The target is translation initiation factor IF-1 from the Patescibacteria group.

Target sequence: MLNNNDNLIIVGEVMENLPNTMFRVKIGDSQNTVLCYLSGKMRKHFIKIIPGDKVKIEITPYDKYRGRIIYRM

Starting antibody Fv, with heavy chain (HC) and light chain (LC) each numbered sequentially: VH: QVQLQQPGADLVRPGVSVKLSCKASGYTSTLTLFNWVKQRPGQGLEWIGMILLSQGIFRLSQKFKDKATLTVDKSSSTAYMQLSSPTSEDSAVYYCARSELFDLGMRYWGQGTLVTVSA VL: DIVLTQSPASLTVSLGQRATISCRASKSVYRGGNNWLEWYQQKPGQPPKLLIYRATTLQSGIPARFSGSGSRTDFTLTINPVEADDVATYYCQQTRETPMTFGGGTKLEIK

Here is the predicted structure of the unmutated complex.
């Protein structure tokens, strides 16, 4: 059985909106940011994201460049 | 300089839970992962699990899911591992080791805590 | 779980010669553009020390006589030339998936 739990769901803060419905999301209190896109569910429901929003993002240790926003808190 | 401070030894009665600590000094980041590794005398290394300092999210080897509980205190940069219901099979050196969320090699290691479970 | 099989279990070499240690994974450790395999050195009474990460990258402060090679399932740690300070046990570890398992270790001795 492959490790299906290697995706992590963590809390981040949206720092900036970027072209093509992308977002720079800060992880924790650090300067570390991840480029994130909306989940298909959030896009389908027209969820609006602005700087300062707290979000849950899905990331993997194996892709440091991208994450997926799955929930606006 | 990054250092991981662990108590050197802990003598434990069977069945009495013990909580091991690992305090990071020096630089830590929100990407810091604390790993726990078991080594019985004369034996190899066994990965127990890891926990993300910033948010307490953890992954645990299934072998240890009823034995070990991982926690962190973010304000003190300290990781904890509680061993429940210790038996002689839990007598070992327990290392904490630090990796990063996107760089999983364990670059910094504590000196280990020797846990001895008395008969 | 990914099983890592190291060979040989012990190795005796002459000072100044080449030592080669093998680690074979039961499943490819290639993921996201990297081979997630690490090498550690452990001397008695000490914690392990990271030598090589992501199969081939030398950790800062480790002498260049240590090198890693291989991909996917077959990996090699090479020590060339072997020096007296290299007497230790060497472990591979995969970090491609949890549990992040170790190999059984290879003891290196100098004759």
């Amino acid at each position: 059985m492959l490790n299906n739990n290697d995706n992590l769901i963590i809390v981040g803060e949206v720092m900036e909106n970027l072209p093509n419905t992308m977002f720079r999301v800060k992880i924790g209190d650090s300067q570390n940011t991840v480029l994130c896109y909306l989940s298909g569910k959030m896009r389908k429901h027209f969820i609006k994201i602005i700087p300062g929003d707290k979000v849950k993002i899905e990331i993997t240790p194996y892709d440091k460049y991208r994450g997926r926003i799955i929930y606006r808190m | 300089q990054v250092q991981l401070q662990q108590p050197g030894a802990d003598l434990v009665r069977p069945g009495v839970s013990v909580k091991l600590s690992c305090k990071a000094s020096g630089y830590t980041s929100t990407l810091t992962l604390f790993n726990w590794v078991k080594q019985r005398p004369g034996q190899g290394l066994e990965w127990i699990g890891m926990i993300l300092l910033s948010q307490g999210i953890f992954r645990l080897s299934q072998k240890f899911k009823d034995k070990a509980t991982l926690t962190v205190d973010k304000s003190s940069s300290t990781a904890y591992m509680q061993l429940s219901s210790p038996t002689s099979e839990d007598s070992a050196v327990y290392y904490c080791a630090r990796s990063e969320l996107f760089d999983l090699g364990m670059r910094y290691w504590g000196q280990g805590t020797l846990v001895t479970v008395s008969a | 779980d990914i099983v890592l099989t190291q060979s040989p279990a012990s190795l005796t070499v002459s000072l100044g010669q080449r030592a080669t240690i093998s680690c074979r994974a039961s499943k490819s450790v290639y993921r996201g553009g990297n081979n997630w395999l690490e090498w550690y050195q452990q001397k008695p009474g000490q914690p392990p020390k990271l030598l090589i990460y992501r199969a081939t990258t030398l950790q800062s402060g480790i002498p260049a006589r240590f090198s890693g090679s291989g991909s996917r399932t077959d990996f090699t740690l090479t020590i060339n030339p072997v020096e007296a300070d290299d007497v230790a046990t060497y472990y591979c570890q995969q970090t491609r998936e949890t549990p992040m398992t170790f190999g059984g270790g290879t003891k290196l001795e100098i004759k």

All structures and binding effects described here are computed, not measured.

## Mutant 1

HC L104N replaces a leucine resting on target P61 and Y62, and LC G32R a glycine that grazes Y62. With these edits, the binder likely ranks far below the starting design, which remains the current lead. No reliable pose emerges, so lost nonpolar packing and crowding by arginine are only possible causes.

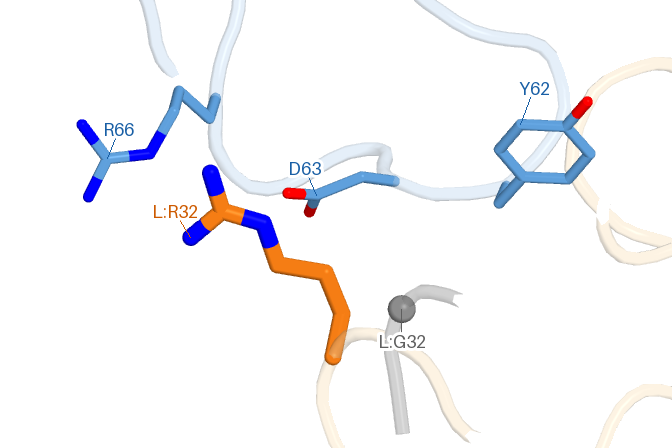
LC G32R near target Y62, D63 and R66, with the old residue gray, the new one orange and the target's residues blue. Here and below, any dashes link polar atoms that lie close in one sampled model; some don't hold up in repeat predictions, and the text doesn't count them.

## Mutant 2

HC T30I accompanies LC K27E. The threonine hydrogen-bonds to target S30 and the I27 backbone and touches G28 and D29, while the lysine has no stable contact. For this mutant, predicted affinity declines. Isoleucine meets target I27 and G28 without hydrogen bonds, and HC Q55 loses its bond to the target V11 backbone. The missing hydroxyl may contribute.

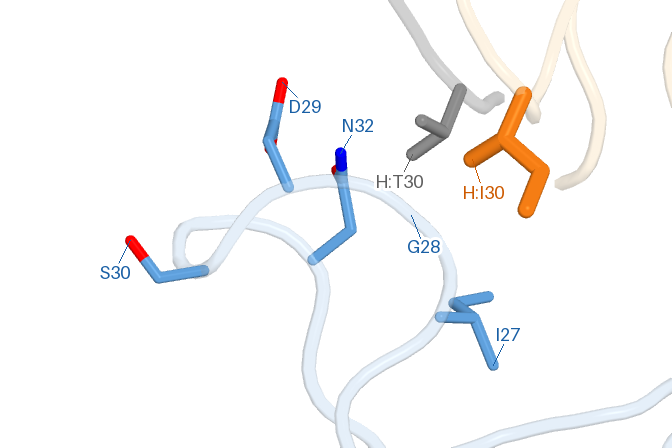
HC T30I beside target I27, G28, D29 and S30.

## Mutant 3

HC L31Y alters a contact with target N32, and HC F102Y a ring lying against target I59, P61, D63 and K64. This mutant is predicted to be a stronger binder and becomes the current lead. HC Y31 spans target N32 and Y65, while HC Y102 contacts P61, K64 and Y65 and hydrogen-bonds to the Y65 backbone. Engaging Y65 plausibly helps, though neither edit is isolated.

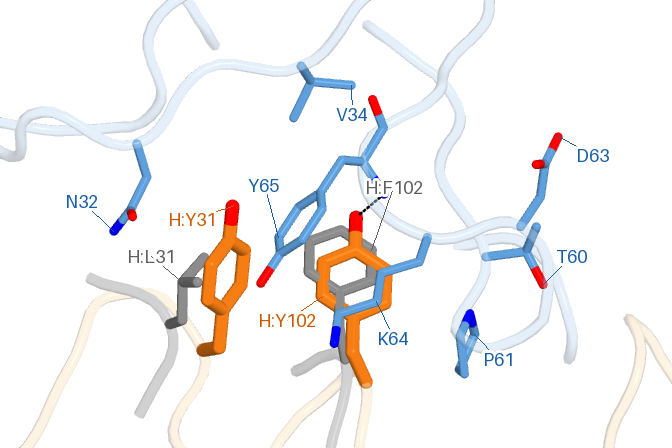
HC L31Y and F102Y among target N32, P61, K64 and Y65.

## Mutant 4

HC Q55M replaces a glutamine that touches target I10 and bonds to the V11 backbone. LC R31I replaces an arginine that forms a salt bridge with target D6 and touches Y62. With both, the binder likely ranks far below the current lead. The new side chains still pack, but those polar interactions disappear, as does the bond from HC Y102 to target Y65. Packing alone seems a poor substitute.

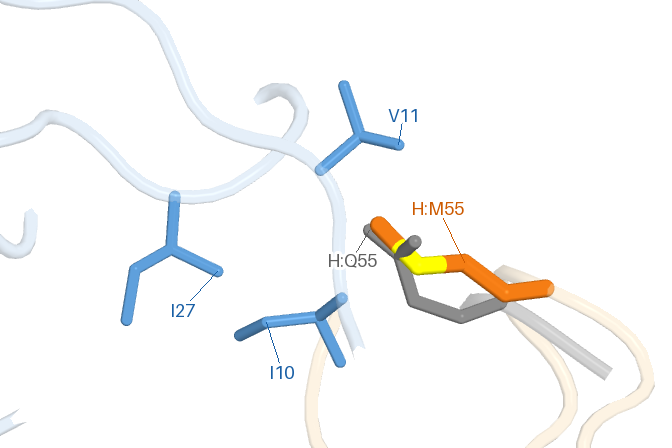
HC Q55M near target I10, V11 and I27.

## Mutant 5

HC I57V shortens a side chain touching target L8, and HC Y102V removes the ring against target P61, K64 and Y65. Predicted affinity declines sharply, and the model settles on no dependable pose. Valine may be too small to fill the ring's place.

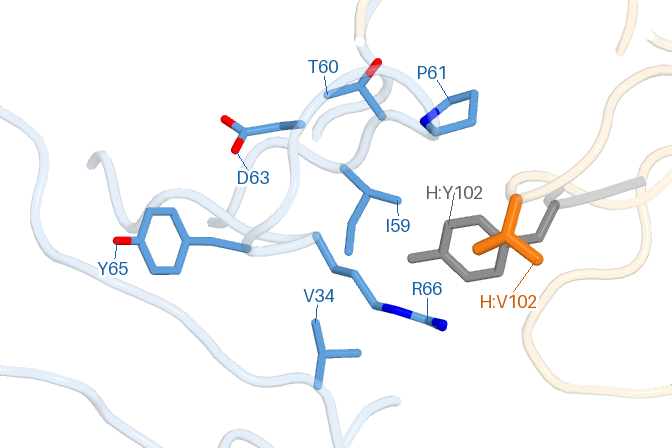
HC Y102V near target I59, P61 and Y65.

## Mutant 6

LC R96F changes a residue whose backbone bonds to target Y62, and LC T98M one that hydrogen-bonds to target N5. The mutant is expected to be a much weaker binder than the current lead. Its placement is uncertain, and because a backbone bond need not depend on the side chain, the cause is unclear.

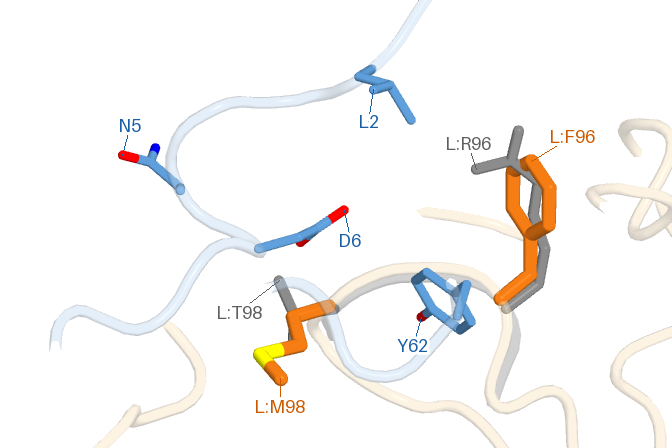
LC R96F and T98M near target N5, D6 and Y62.

## Mutant 7

HC Y102Q replaces the ring contacting target P61, K64 and Y65, and LC E97N a glutamate that only brushes target D6 and Y62. With this pair, the binder likely falls far below the current lead. No trustworthy pose results. Glutamine can hydrogen-bond but lacks the broad aromatic face this site may need.

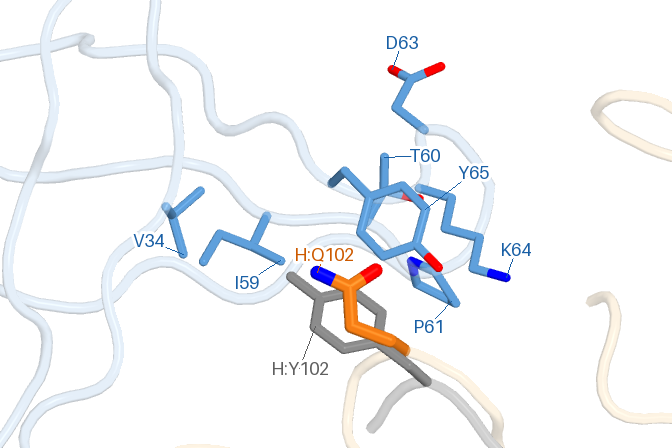
HC Y102Q among target P61, K64 and Y65.

## Mutant 8

HC Q55E alters the contact with target I10 and V11. HC R59F removes an arginine that bonds to the target N5 and N7 backbones and lies against N5 and L8. Computed affinity drops steeply, and the pose is unresolved. Phenylalanine's side chain cannot donate arginine's hydrogen bonds, which may matter, as may the added negative charge.

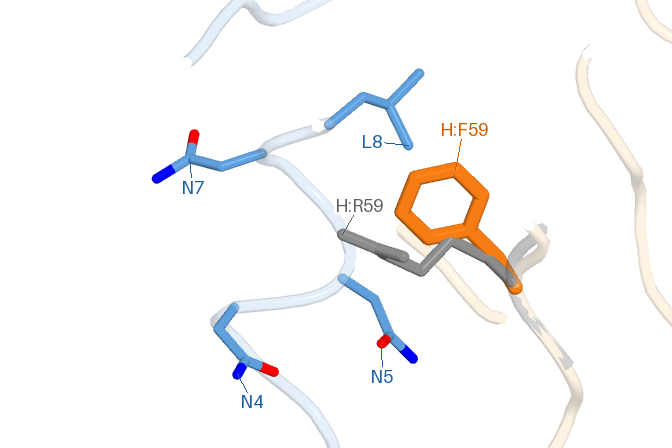
HC R59F, laid onto the earlier design's pose, near target N5, N7 and L8.

## Mutant 9

LC W36V shrinks a side chain resting on target Y62, and LC E97Y enlarges one marginally touching target D6 and Y62. This mutant is modelled as a far weaker binder. Valine still reaches Y62 and tyrosine meets D6, but HC Y31 leaves target Y65 and HC R59 loses its bond to target N5. Thinner coverage of Y62 or these wider shifts could be responsible.

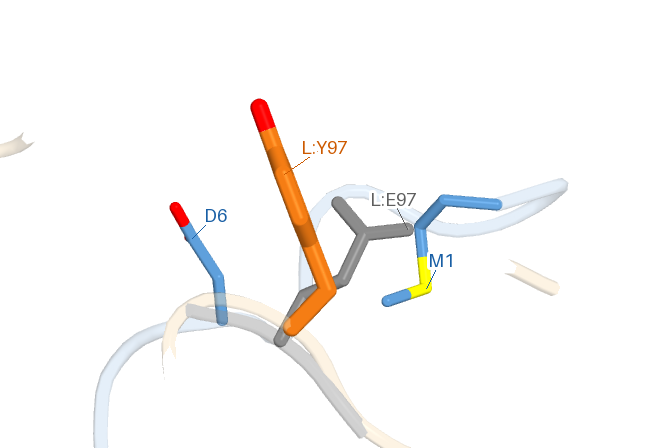
LC E97Y near target M1 and D6, with the old binder laid onto the new pose.

## Mutant 10

HC L52G, HC L104A and LC T98S trim residues that respectively graze target I10, cover P61 and Y62, and bond to N5. With these edits, the binder likely ranks far below the current lead. It cannot be placed reliably. Because serine keeps a hydroxyl, the lost leucine bulk is the more plausible cause.

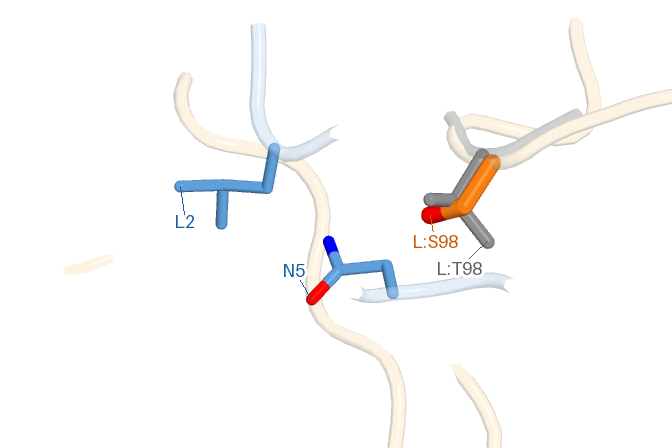
LC T98S, laid onto the earlier design's pose, near target L2 and N5.

## Mutant 11

HC Y31L and Y102F revert the tyrosines touching target Y65, while LC T95N changes a residue whose backbone bonds to target Y62. For this mutant, predicted affinity declines. LC N95 keeps that bond, but the reverted residues resume their original contacts and release Y65, which may explain the loss.

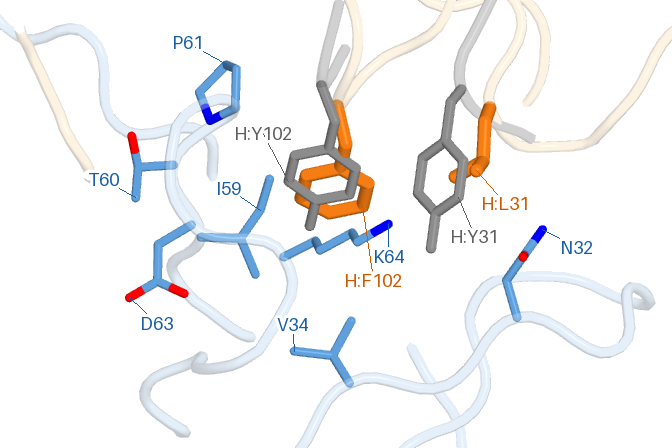
HC Y31L and Y102F among target N32, I59, P61 and K64.

## Mutant 12

HC Q55E changes the glutamine at target I10 and V11, and HC Y102F removes the hydroxyl from the residue bonded to target Y65. The mutant is predicted to be a weaker binder. HC E55 retains the glutamine's contacts and HC F102 meets target I27, I59, P61 and K64, but neither HC F102 nor Y31 touches Y65. That loss or the new charge may be costly. The pose survives here, which points tentatively to HC R59F in mutant 8.

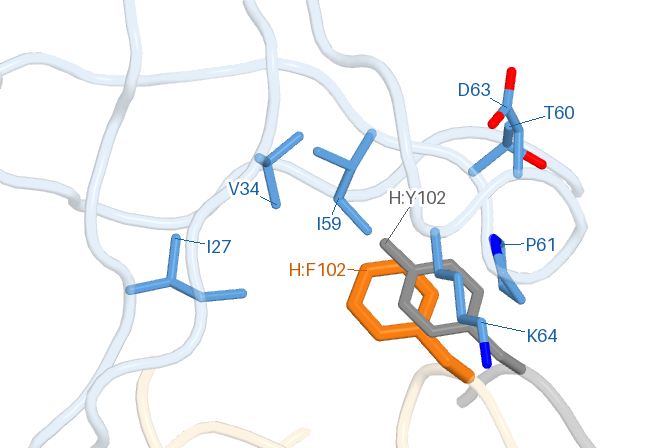
HC Y102F among target I27, I59, P61 and K64.

## Mutant 13

HC T30S changes a threonine that touches target I27 and bonds to target S30, and LC T98N one that bonds to target N5. With these edits, the binder likely ranks above the current lead, and both are carried forward. HC S30 touches I27 and bonds to its backbone, while LC N98 only skims target D6. HC Y31 trades target N32 for I27, and HC Q55 adds packing against target V11. A smaller hydroxyl-bearing residue may let the loop settle better.

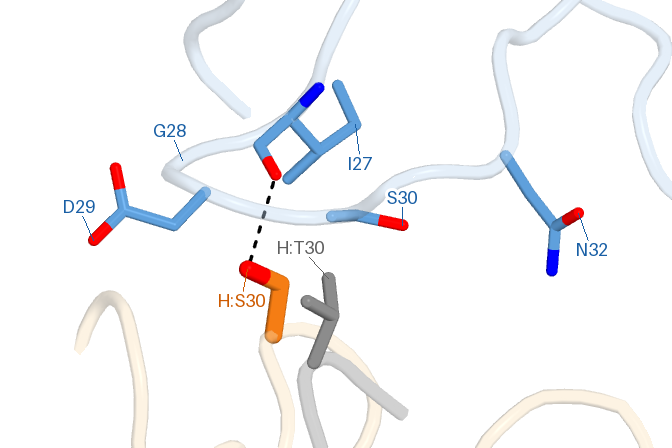
HC T30S beside target I27, G28 and S30.

## Mutant 14

HC T28I and L53F alter residues without stable target contacts. HC Y102F changes a ring that now touches target P61, K64 and Y65 without its earlier hydrogen bond. Predicted affinity improves, and this mutant becomes the current lead. HC F102 keeps those contacts and adds target I59 and T60. HC Y31 gains target V34 and a bond to the N32 backbone, and HC L101 gains target L8. Unlike in mutants 11 and 12, phenylalanine keeps Y65 engaged, which may help, although the other edits could act indirectly.

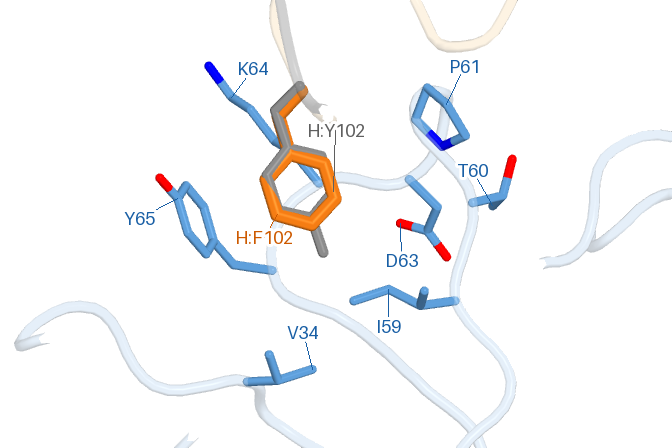
HC Y102F among target I59, T60, P61, K64 and Y65.

## Mutant 15

HC L101V shortens a leucine against target L8, I59 and P61. HC F102R replaces the ring spanning target I59 to P61, K64 and Y65, and LC R96F changes a backbone partner of target Y62. The mutant is expected to be a much weaker binder, and no credible pose is found. Placing a charge against the nonpolar I59 and P61 is one possible reason.

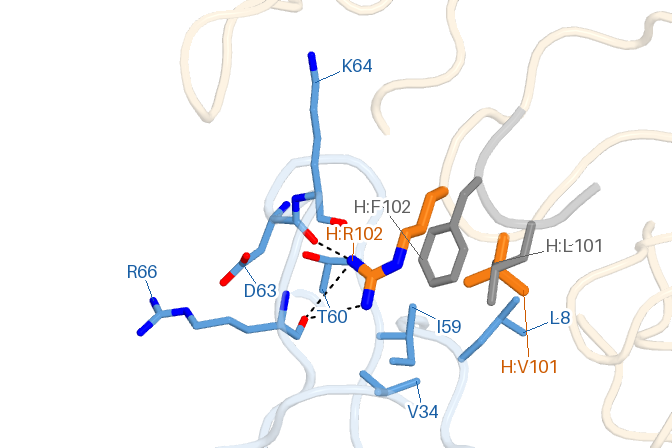
HC L101V and F102R near target L8, I59 and K64.

## What the predictions favor

Mutant 14 is the best design, predicted to bind far better than the start. It carries HC T28I, T30S, L31Y and L53F and LC T98N, with HC 102 back at phenylalanine.

Final sequence: VH: QVQLQQPGADLVRPGVSVKLSCKASGYISSYTLFNWVKQRPGQGLEWIGMILFSQGIFRLSQKFKDKATLTVDKSSSTAYMQLSSPTSEDSAVYYCARSELFDLGMRYWGQGTLVTVSA VL: DIVLTQSPASLTVSLGQRATISCRASKSVYRGGNNWLEWYQQKPGQPPKLLIYRATTLQSGIPARFSGSGSRTDFTLTINPVEADDVATYYCQQTRENPMTFGGGTKLEIK

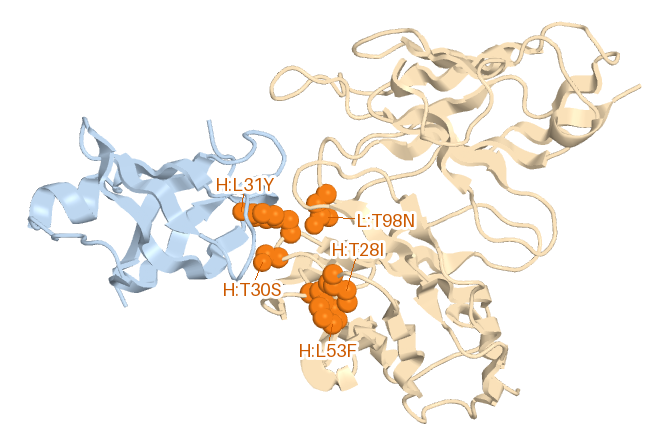
The final complex, with the target pale blue, the binder pale orange and side chains that differ from the start as orange spheres.

The predictions favor an aromatic ring at HC 102, flanked by leucines at HC 101 and 104, over target L8, I59, P61, Y62 and Y65. Either phenylalanine or tyrosine can serve, depending on context. They also favor tyrosine at HC 31, reaching target Y65, and a small hydroxyl-bearing residue at HC 30 beside target I27.

Around this core, HC Q55 and R59 hydrogen-bond to the target backbone, and HC I57 rests on target L8. LC R31 pairs with target D6, while LC W36 and the backbones of LC T95 and R96 hold target Y62.

The predictions disfavor a nonaromatic residue at HC 102, smaller nonpolar contact residues, and hydrophobic replacements at HC 30, 55 and 59 or LC 31 and 96. Because every mutant combines edits, these positional preferences remain inferences.